User: How can a nanobody grip a site that mixes arginines and acidic side chains with a patch of leucine, valine and phenylalanine? The target is a GGDEF domain-containing protein from Pseudomonadota.

Target: MAGEPGGTLRDITQRKQLEEEVQQLAFYDPLTQLPNRRLLNDRLSQTLARARRAQSRMALMFIDLDKFKAINDQHGHEAGDWVLQTVAQRIKSCLRASDTAARVGGDEFLVILPDIQSSEDALAVAEKIRMELQQPFVSPNQLLLHASSSIGVAIYPDHANTEQDLLRLGDRAMYRAKTLGGNAALLCALNGEPQDTD

Starting nanobody: QVQLQESGGGLVQAGGSLRLSCAASGTILSILRSGWYRQAPGKEREFVAAINAYGEIKYADSVKGRFTISRDNAKNTVYLQMNSLKPEDTAVYYCAVDHYNHLDEDDADYWGQGTQVTVSS

Predicted structure:
Amino acid sequence: MAGEPGGTLRDITQRKQLEEEVQQLAFYDPLTQLPNRRLLNDRLSQTLARARRAQSRMALMFIDLDKFKAINDQHGHEAGDWVLQTVAQRIKSCLRASDTAARVGGDEFLVILPDIQSSEDALAVAEKIRMELQQPFVSPNQLLLHASSSIGVAIYPDHANTEQDLLRLGDRAMYRAKTLGGNAALLCALNGEPQDTD
Amino acid sequence: QVQLQESGGGLVQAGGSLRLSCAASGTILSILRSGWYRQAPGKEREFVAAINAYGEIKYADSVKGRFTISRDNAKNTVYLQMNSLKPEDTAVYYCAVDHYNHLDEDDADYWGQGTQVTVSS
Repeated sequence: MAGEPGGTLRDITQRKQLEEEVQQLAFYDPLTQLPNRRLLNDRLSQTLARARRAQSRMALMFIDLDKFKAINDQHGHEAGDWVLQTVAQRIKSCLRASDTAARVGGDEFLVILPDIQSSEDALAVAEKIRMELQQPFVSPNQLLLHASSSIGVAIYPDHANTEQDLLRLGDRAMYRAKTLGGNAALLCALNGEPQDTD
Repeated sequence: QVQLQESGGGLVQAGGSLRLSCAASGTILSILRSGWYRQAPGKEREFVAAINAYGEIKYADSVKGRFTISRDNAKNTVYLQMNSLKPEDTAVYYCAVDHYNHLDEDDADYWGQGTQVTVSS
């Protein structure tokens, strides 16, 4: 044995592979390989702290696929999984390297946009994502599927000053887009949301 | 900091009822998704029921018709009423919350310590 505490060369390689798998399961969604909710929350905290120090803007975006359950019901879970993977790829194609996209469950995705110039810039990115997700999905089995998205956007400091308020207001804007018929990107409306006094 | 405290577990005969409570501090449950999950020995944690900020509710198929989730906003407490209990309902039951309002999820941001429910035959 040549100076390898804890095992042979093959043993070290197996340990390193296991460590990488644990990190992937801990922080990344196995279907889409996007950050999961844990990594998203960490990135959100970091991004908000940096925005406060730099007195800059950041955006949090909630993305929900319209009628995704129907895709699973009509075409099975393999088709739904493929749609989610394609959605992840299309969302990422709209983003910069400094941006974060995450899948936080089911058909719900979040995006963090650090260092934006205005709320209009964030909404433009959301609209780009909406248009990409509206494009037809052609599965490996040549199945043609259609989907759309409901997107809500909240901005620090314009709409919210805390992590919890960014999450709440972004989600509410997304929910409004859903209830108005879907296939829409909405900016959070501070005037229409009473401030919490309780 | 968010804290969740479950109560209401215990030993009950099959066919009986229990009501679990989860009292929250450091947050307001009416703006969150609240869920109940359970874990039997040697099994993975499984979803039981959830209620989101918009009042939408979902149940696992194994408990539909027998369990009811509800929320009392004035008491900042979420409940799980469990009726017609079966031995297979024996598990540690966990209350959990987060800001992501979809209803069917294995994970959450904040978890209680759990309460034991044991259903004897």

Expert: It has to cover the nonpolar surface while giving nearby charges suitable partners. Every structure and outcome here is a computational prediction, and none comes from an assay. Numbering runs sequentially along each chain, without an antibody scheme.

User: What happens in the first round, with E56G in CDR2 and D98N in CDR3?

Expert: The variant ranks far worse than the start, which remains the working design. Glycine removes the side chain that lies against and hydrogen-bonds to target Tyr175, while asparagine removes the charge that pairs with target Arg37. No reliable pose emerges, and either loss could be responsible.

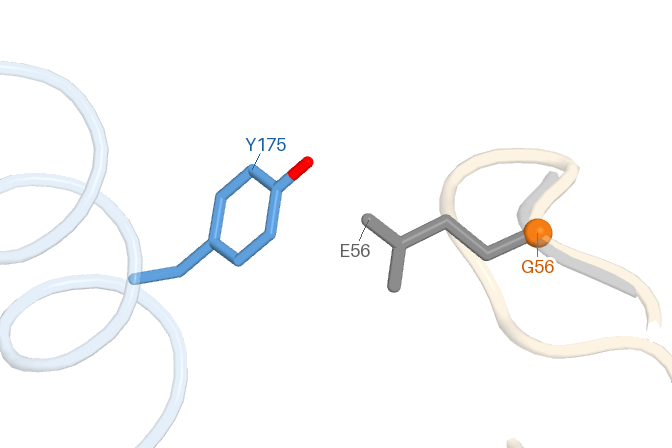
E56G is overlaid on the earlier pose near target Tyr175, with the old side chain gray, the new residue orange and the target's residues blue. The close-ups each come from a single predicted structure, whose polar contacts are dashed; the text follows the consensus of the predictions, so the two can differ.

User: What about H99F and H102V, both in CDR3?

Expert: Predicted affinity rises, and both substitutions enter the working design. Phe99 rests against target Gln164 and Leu167, as histidine does. Val102 keeps the contact with target Gly105 and also reaches target Glu108. Less polar side chains may be easier to bury here, though neither can take the credit alone.

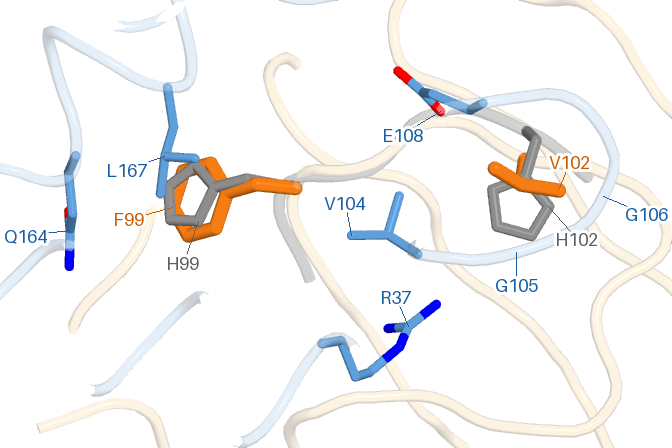
H99F and H102V appear with target Gly105, Glu108, Gln164 and Leu167.

User: And D107S, further along CDR3?

Expert: It is a much poorer predicted binder and is dropped. Binder Asp107 forms a salt bridge with target Arg38, whereas serine makes a backbone hydrogen bond with target Arg37. Binder Asp109 also loses its salt bridge to Arg37. One neutral bond probably cannot replace the lost charge pairing.

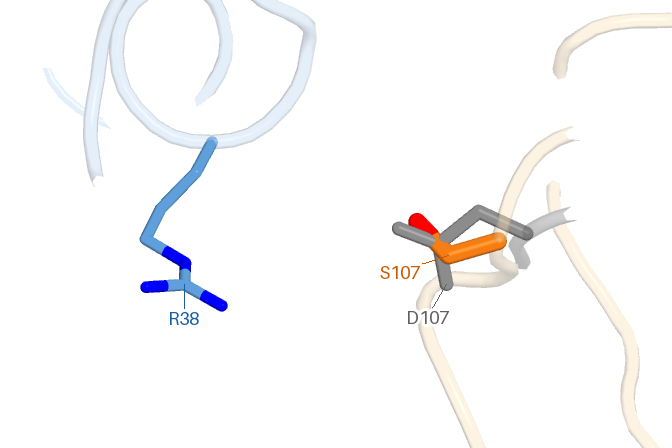
D107S is shown beside target Arg38.

User: How do D98E and D107E fare in that loop?

Expert: They rank far worse, so both aspartates stay. Glutamate keeps the charge used to pair with target Arg37 and Arg38 but carries it one carbon further out. Reach may matter at one or both positions, although there is no dependable pose to check.

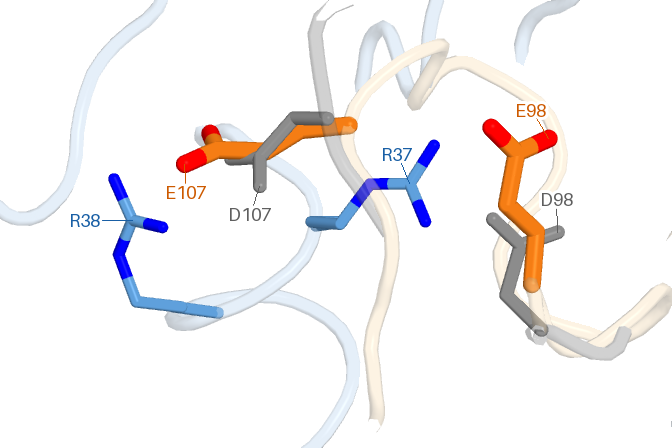
D98E and D107E are overlaid on the earlier pose near target Arg37 and Arg38.

User: What if E56D comes with F99W and N101S?

Expert: Predicted affinity falls sharply, and none is kept. In the working design, Glu56 only grazes target Tyr175, Phe99 meets target Gln164 and Leu167, and Asn101 in CDR3 hydrogen-bonds to target Asp171. The variant shortens two polar side chains and enlarges a ring, but it cannot be placed reliably, leaving the cause open.

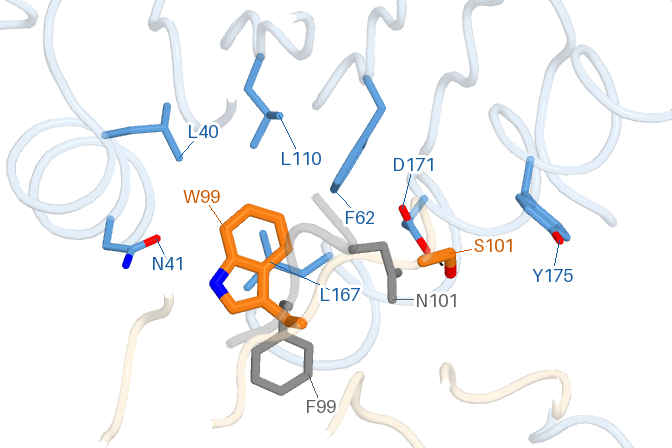
F99W and N101S are drawn with target residues including Leu167, Asp171 and Tyr175.

User: And F99W with I28N in CDR1?

Expert: This pair also ranks far worse and is set aside. Binder Ile28 has no consistent target contact, so any harm from a polar replacement might come through loop shape. Tryptophan might crowd target Gln164 and Leu167, but the pose is too uncertain to tell.

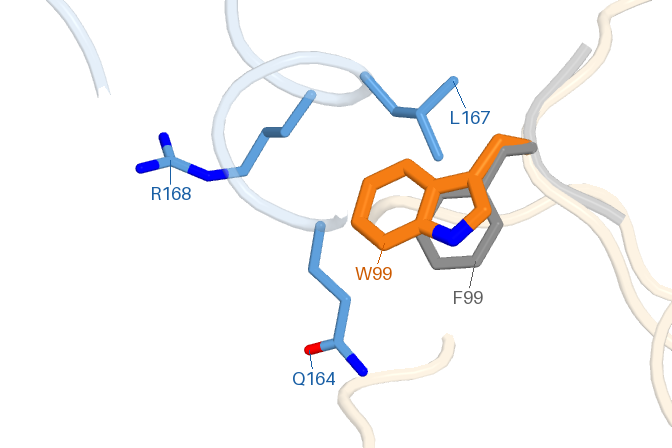
F99W appears beside target Gln164, Leu167 and Arg168.

User: What does D98G do alone?

Expert: It makes a far poorer predicted binder, with no trustworthy pose. Glycine removes the carboxylate that pairs with target Arg37 and may loosen CDR3. This single substitution points to binder Asp98 as important in its own right, and the aspartate stays.

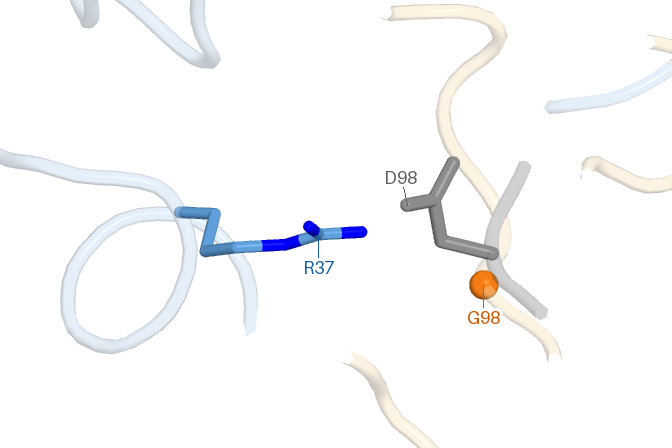
D98G is shown with target Arg37.

User: And F99L alone?

Expert: Predicted affinity falls steeply, so Phe99 remains. Leucine fails to maintain the ring's contacts with target Gln164 and Leu167, and new packing of binder Asn101 against target Asp171 does not compensate. Hydrophobicity alone seems insufficient here, and a flat ring probably fits better.

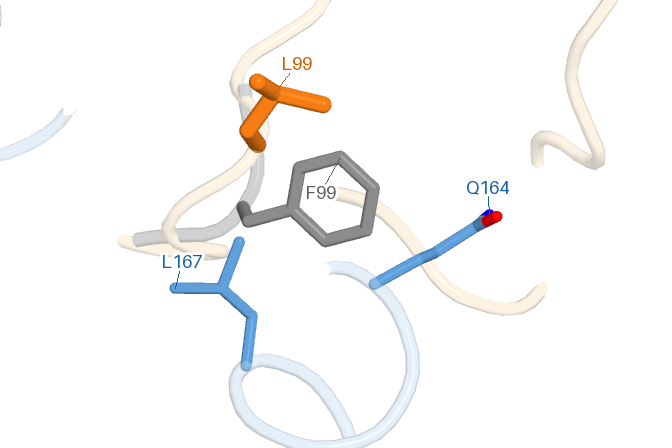
F99L is drawn with target Gln164 and Leu167.

User: What about F99W and N101S, leaving position 56 alone?

Expert: The pair ranks worse and is not kept. Trp99 retains the contacts with target Gln164 and Leu167 and adds Arg168. Binder Ser101 and Val102 make backbone hydrogen bonds with target Glu108, but the bond from position 101 to target Asp171 disappears. That loss, or the larger ring, may outweigh the gains. The steeper fall with E56D included suggests that it does harm in this combination.

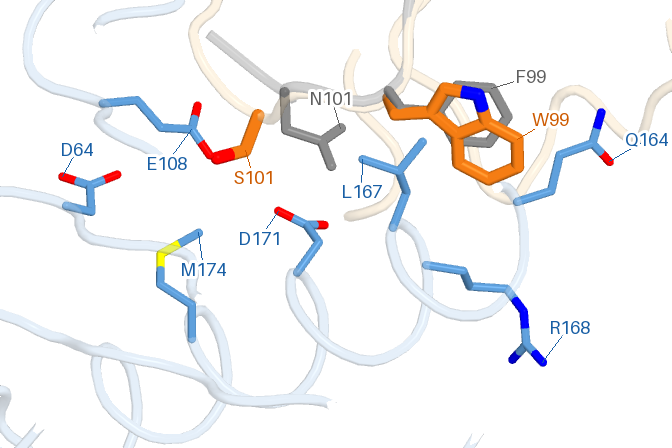
F99W and N101S appear with target Glu108, Gln164, Leu167, Arg168 and Asp171.

User: How does a round with Y54P in CDR2 and D109V in CDR3 go?

Expert: The result is a much poorer predicted binder, without a reliable pose, and is discarded. Binder Tyr54 hydrogen-bonds to target Asp171 and lies against Tyr175, while binder Asp109 pairs with target Arg37 and hydrogen-bonds to Asn41. Neither new side chain can make those polar bonds, which plausibly explains the fall.

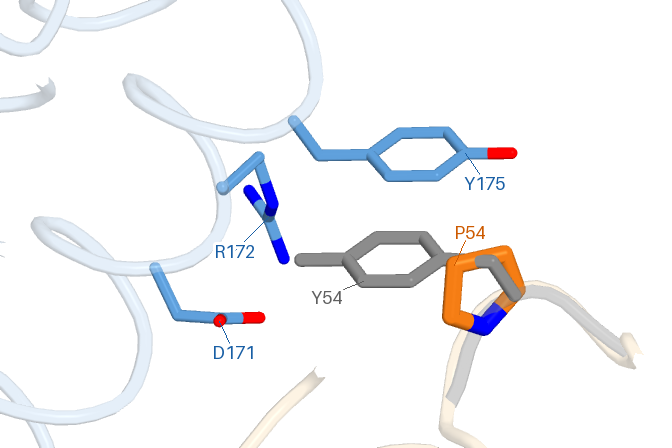
Y54P is overlaid on the earlier pose near target Asp171, Arg172 and Tyr175.

User: What of F99Y, N101R and D109T?

Expert: Together they rank far worse, leaving the working design unchanged. Arginine could in principle pair with target Asp171, but it is much longer than the asparagine bonded there. Threonine gives up the charge facing target Arg37, and tyrosine adds a hydroxyl to the ring beside target Leu167. The pose is unresolved, and these effects cannot be separated.

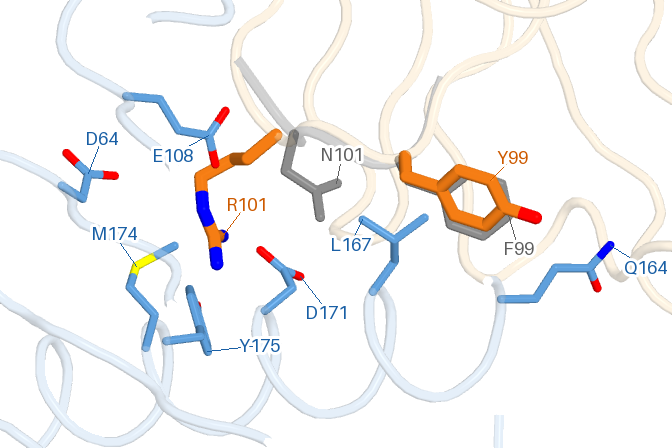
F99Y and N101R are shown with target Glu108, Gln164, Leu167 and Asp171.

User: And I31W in CDR1?

Expert: Predicted affinity rises greatly, and Trp31 joins the working design. Like isoleucine, it rests against target Arg168, but its broad aromatic face probably suits arginine's flat, charged end better, perhaps through cation–π attraction. Binder Thr27 also gains a hydrogen bond to target Gln164.

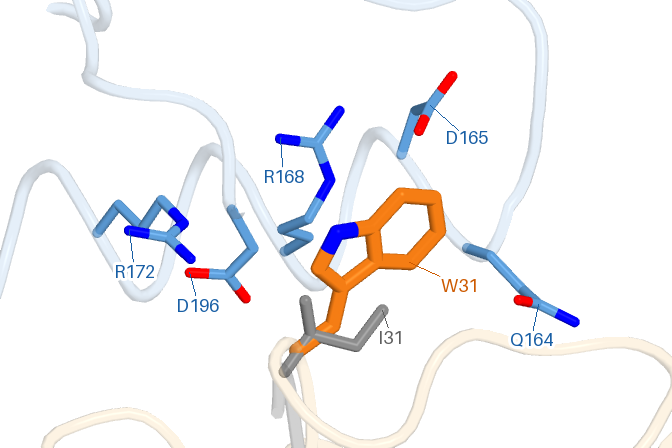
I31W appears with target Gln164, Asp165, Arg168 and Arg172.

User: What comes of F99L, Y100F and D107P, all in CDR3?

Expert: The variant ranks far worse and is dropped. Leu99 only brushes target Leu167. Phe100 stays among target Leu40, Val104, Leu110 and Leu167, but lacks tyrosine's hydrogen bond to Asn41 and contact with Phe62. Proline forfeits the salt bridge to target Arg38. The pose shifts, with binder Gly26 and Thr27 losing their bonds to target Gln164, and binder Asp109 its pairing with target Arg37. The damage appears widely spread.

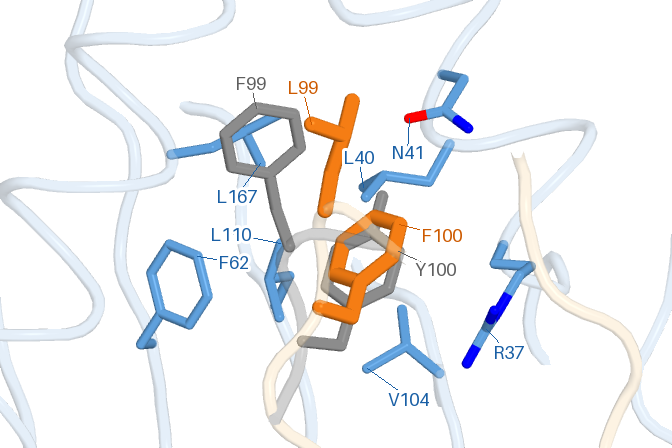
F99L and Y100F are drawn with target Leu40, Asn41, Phe62, Val104, Leu110 and Leu167.

User: What about Y54H with F99H and E105S?

Expert: This is a better predicted binder, and all three carry forward. His54 still hydrogen-bonds to target Asp171 and touches Tyr175, though it loses the bond to Asp171's backbone and the contact with target Arg172. His99 keeps phenylalanine's partners. In CDR3, Ser105 hydrogen-bonds to target Arg37, which glutamate only skims.

Binder Asn101 gains hydrogen bonds and packing with target Glu108, while binder Val102 loses that contact and the CDR1 bonds to target Gln164 disappear. The new polar bonds may outweigh the losses, but no substitution is isolated.

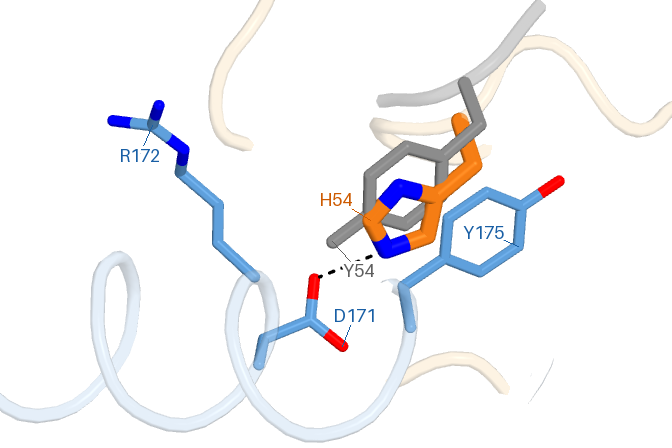
Y54H is shown with target Asp171, Arg172 and Tyr175.

User: How do D98N, Y100F and V102Y compare?

Expert: They rank far worse, and none is adopted. Asn98 hardly reaches target Arg37, aspartate's salt-bridge partner, and Phe100 again lacks the bond to target Asn41. Tyr102 meets target Gly105 and Gly106, where valine meets Val104 and Gly105. Binder Asn101 also loses its bonds to target Glu108. Binder Arg33 no longer sits close to the like-charged target Arg37, but that relief seems too small to compensate.

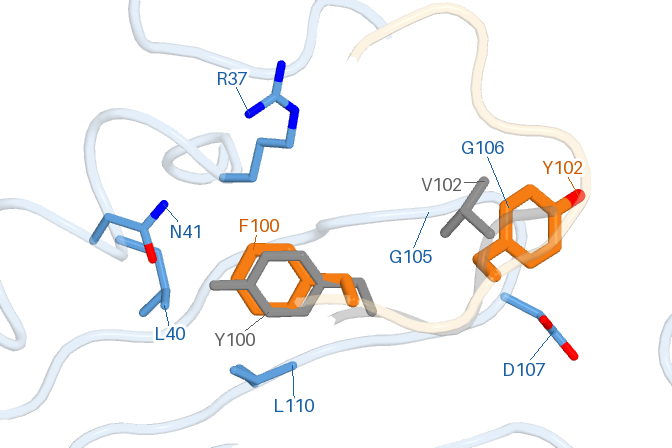
Y100F and V102Y appear with target Arg37, Asn41, Gly105 and Gly106.

User: And H99D, N101Y and D109W?

Expert: Predicted affinity falls a long way, so the working design stands. Aspartate removes the ring beside target Leu167. Bulky aromatics replace the small polar groups that bond to target Glu108 and Asp171, and to Arg37 and Asn41. Any of these could hurt, and no credible pose distinguishes them.

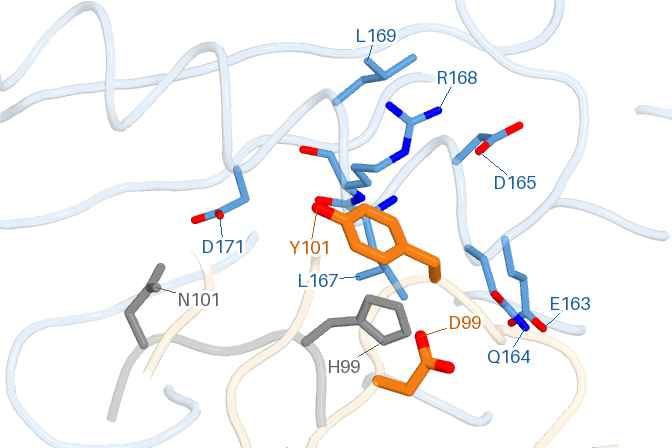
H99D and N101Y are overlaid on the earlier pose near target Gln164, Leu167 and Asp171.

User: What happens with W31F, N101L and A108V?

Expert: They give a far poorer predicted binder and are not kept. Phenylalanine offers target Arg168 a smaller face, and leucine cannot reproduce asparagine's side-chain bonds to target Glu108 and Asp171. Valine adds bulk in CDR3 where alanine just grazes target Arg37. With the placement uncertain, these remain possible causes only.

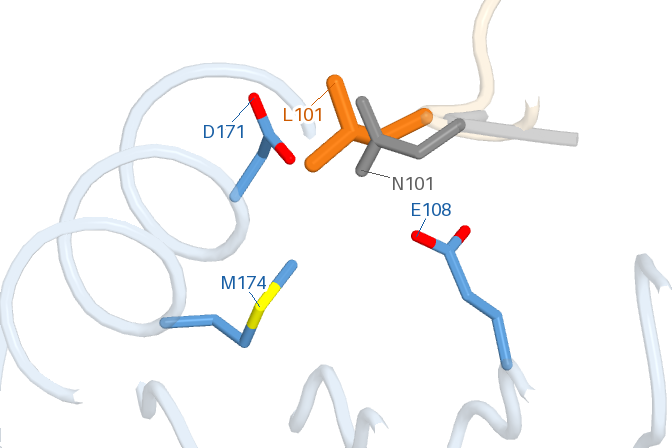
N101L is drawn with target Glu108, Asp171 and Met174.

User: Which design ranks best overall?

Expert: The one carrying I31W, Y54H, H102V and E105S, with position 99 back at histidine. It ranks far better than the start, and its interface is predicted with confidence.

Final design: QVQLQESGGGLVQAGGSLRLSCAASGTILSWLRSGWYRQAPGKEREFVAAINAHGEIKYADSVKGRFTISRDNAKNTVYLQMNSLKPEDTAVYYCAVDHYNVLDSDDADYWGQGTQVTVSS

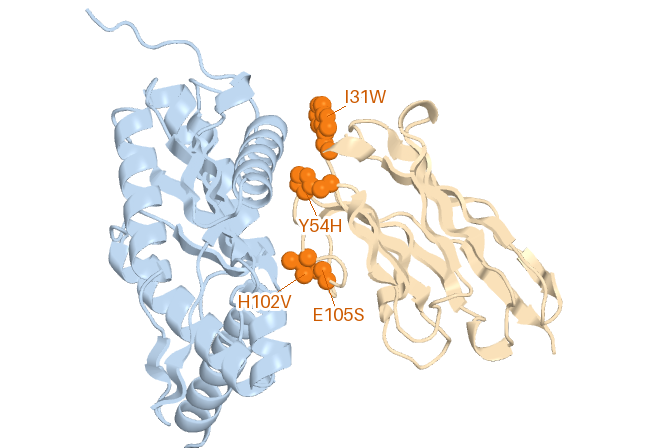
The whole complex shows the target in pale blue and the binder in pale orange, with side chains that differ from the start as orange spheres.

User: So what does this target want from a binder?

Expert: The predictions favor an interface led by CDR3. Binder Tyr100 covers the nonpolar patch while bonding to target Asn41. Beside it, they favor a modest ring, histidine or phenylalanine, at 99 and an asparagine at 101 that links target Glu108 and Asp171. Binder Asp98 and Asp109 pair with target Arg37. Small side chains, valine at 102 and serine at 105, fit too, though their support comes from combined substitutions.

Outside CDR3, the predictions favor tryptophan at 31 against target Arg168, the clearest single gain, and a hydrogen-bonding ring at 54 beside target Asp171 and Tyr175.

They disfavor glycine at binder position 98, leucine at 99 and serine at 107, even though Asp107's salt bridge is not among the final contacts. Less certainly, since the evidence comes from combinations, they argue against lengthening the CDR3 aspartates at 98 and 107, putting tryptophan at 99, removing Tyr100's hydroxyl, or replacing Asn101 or Asp109.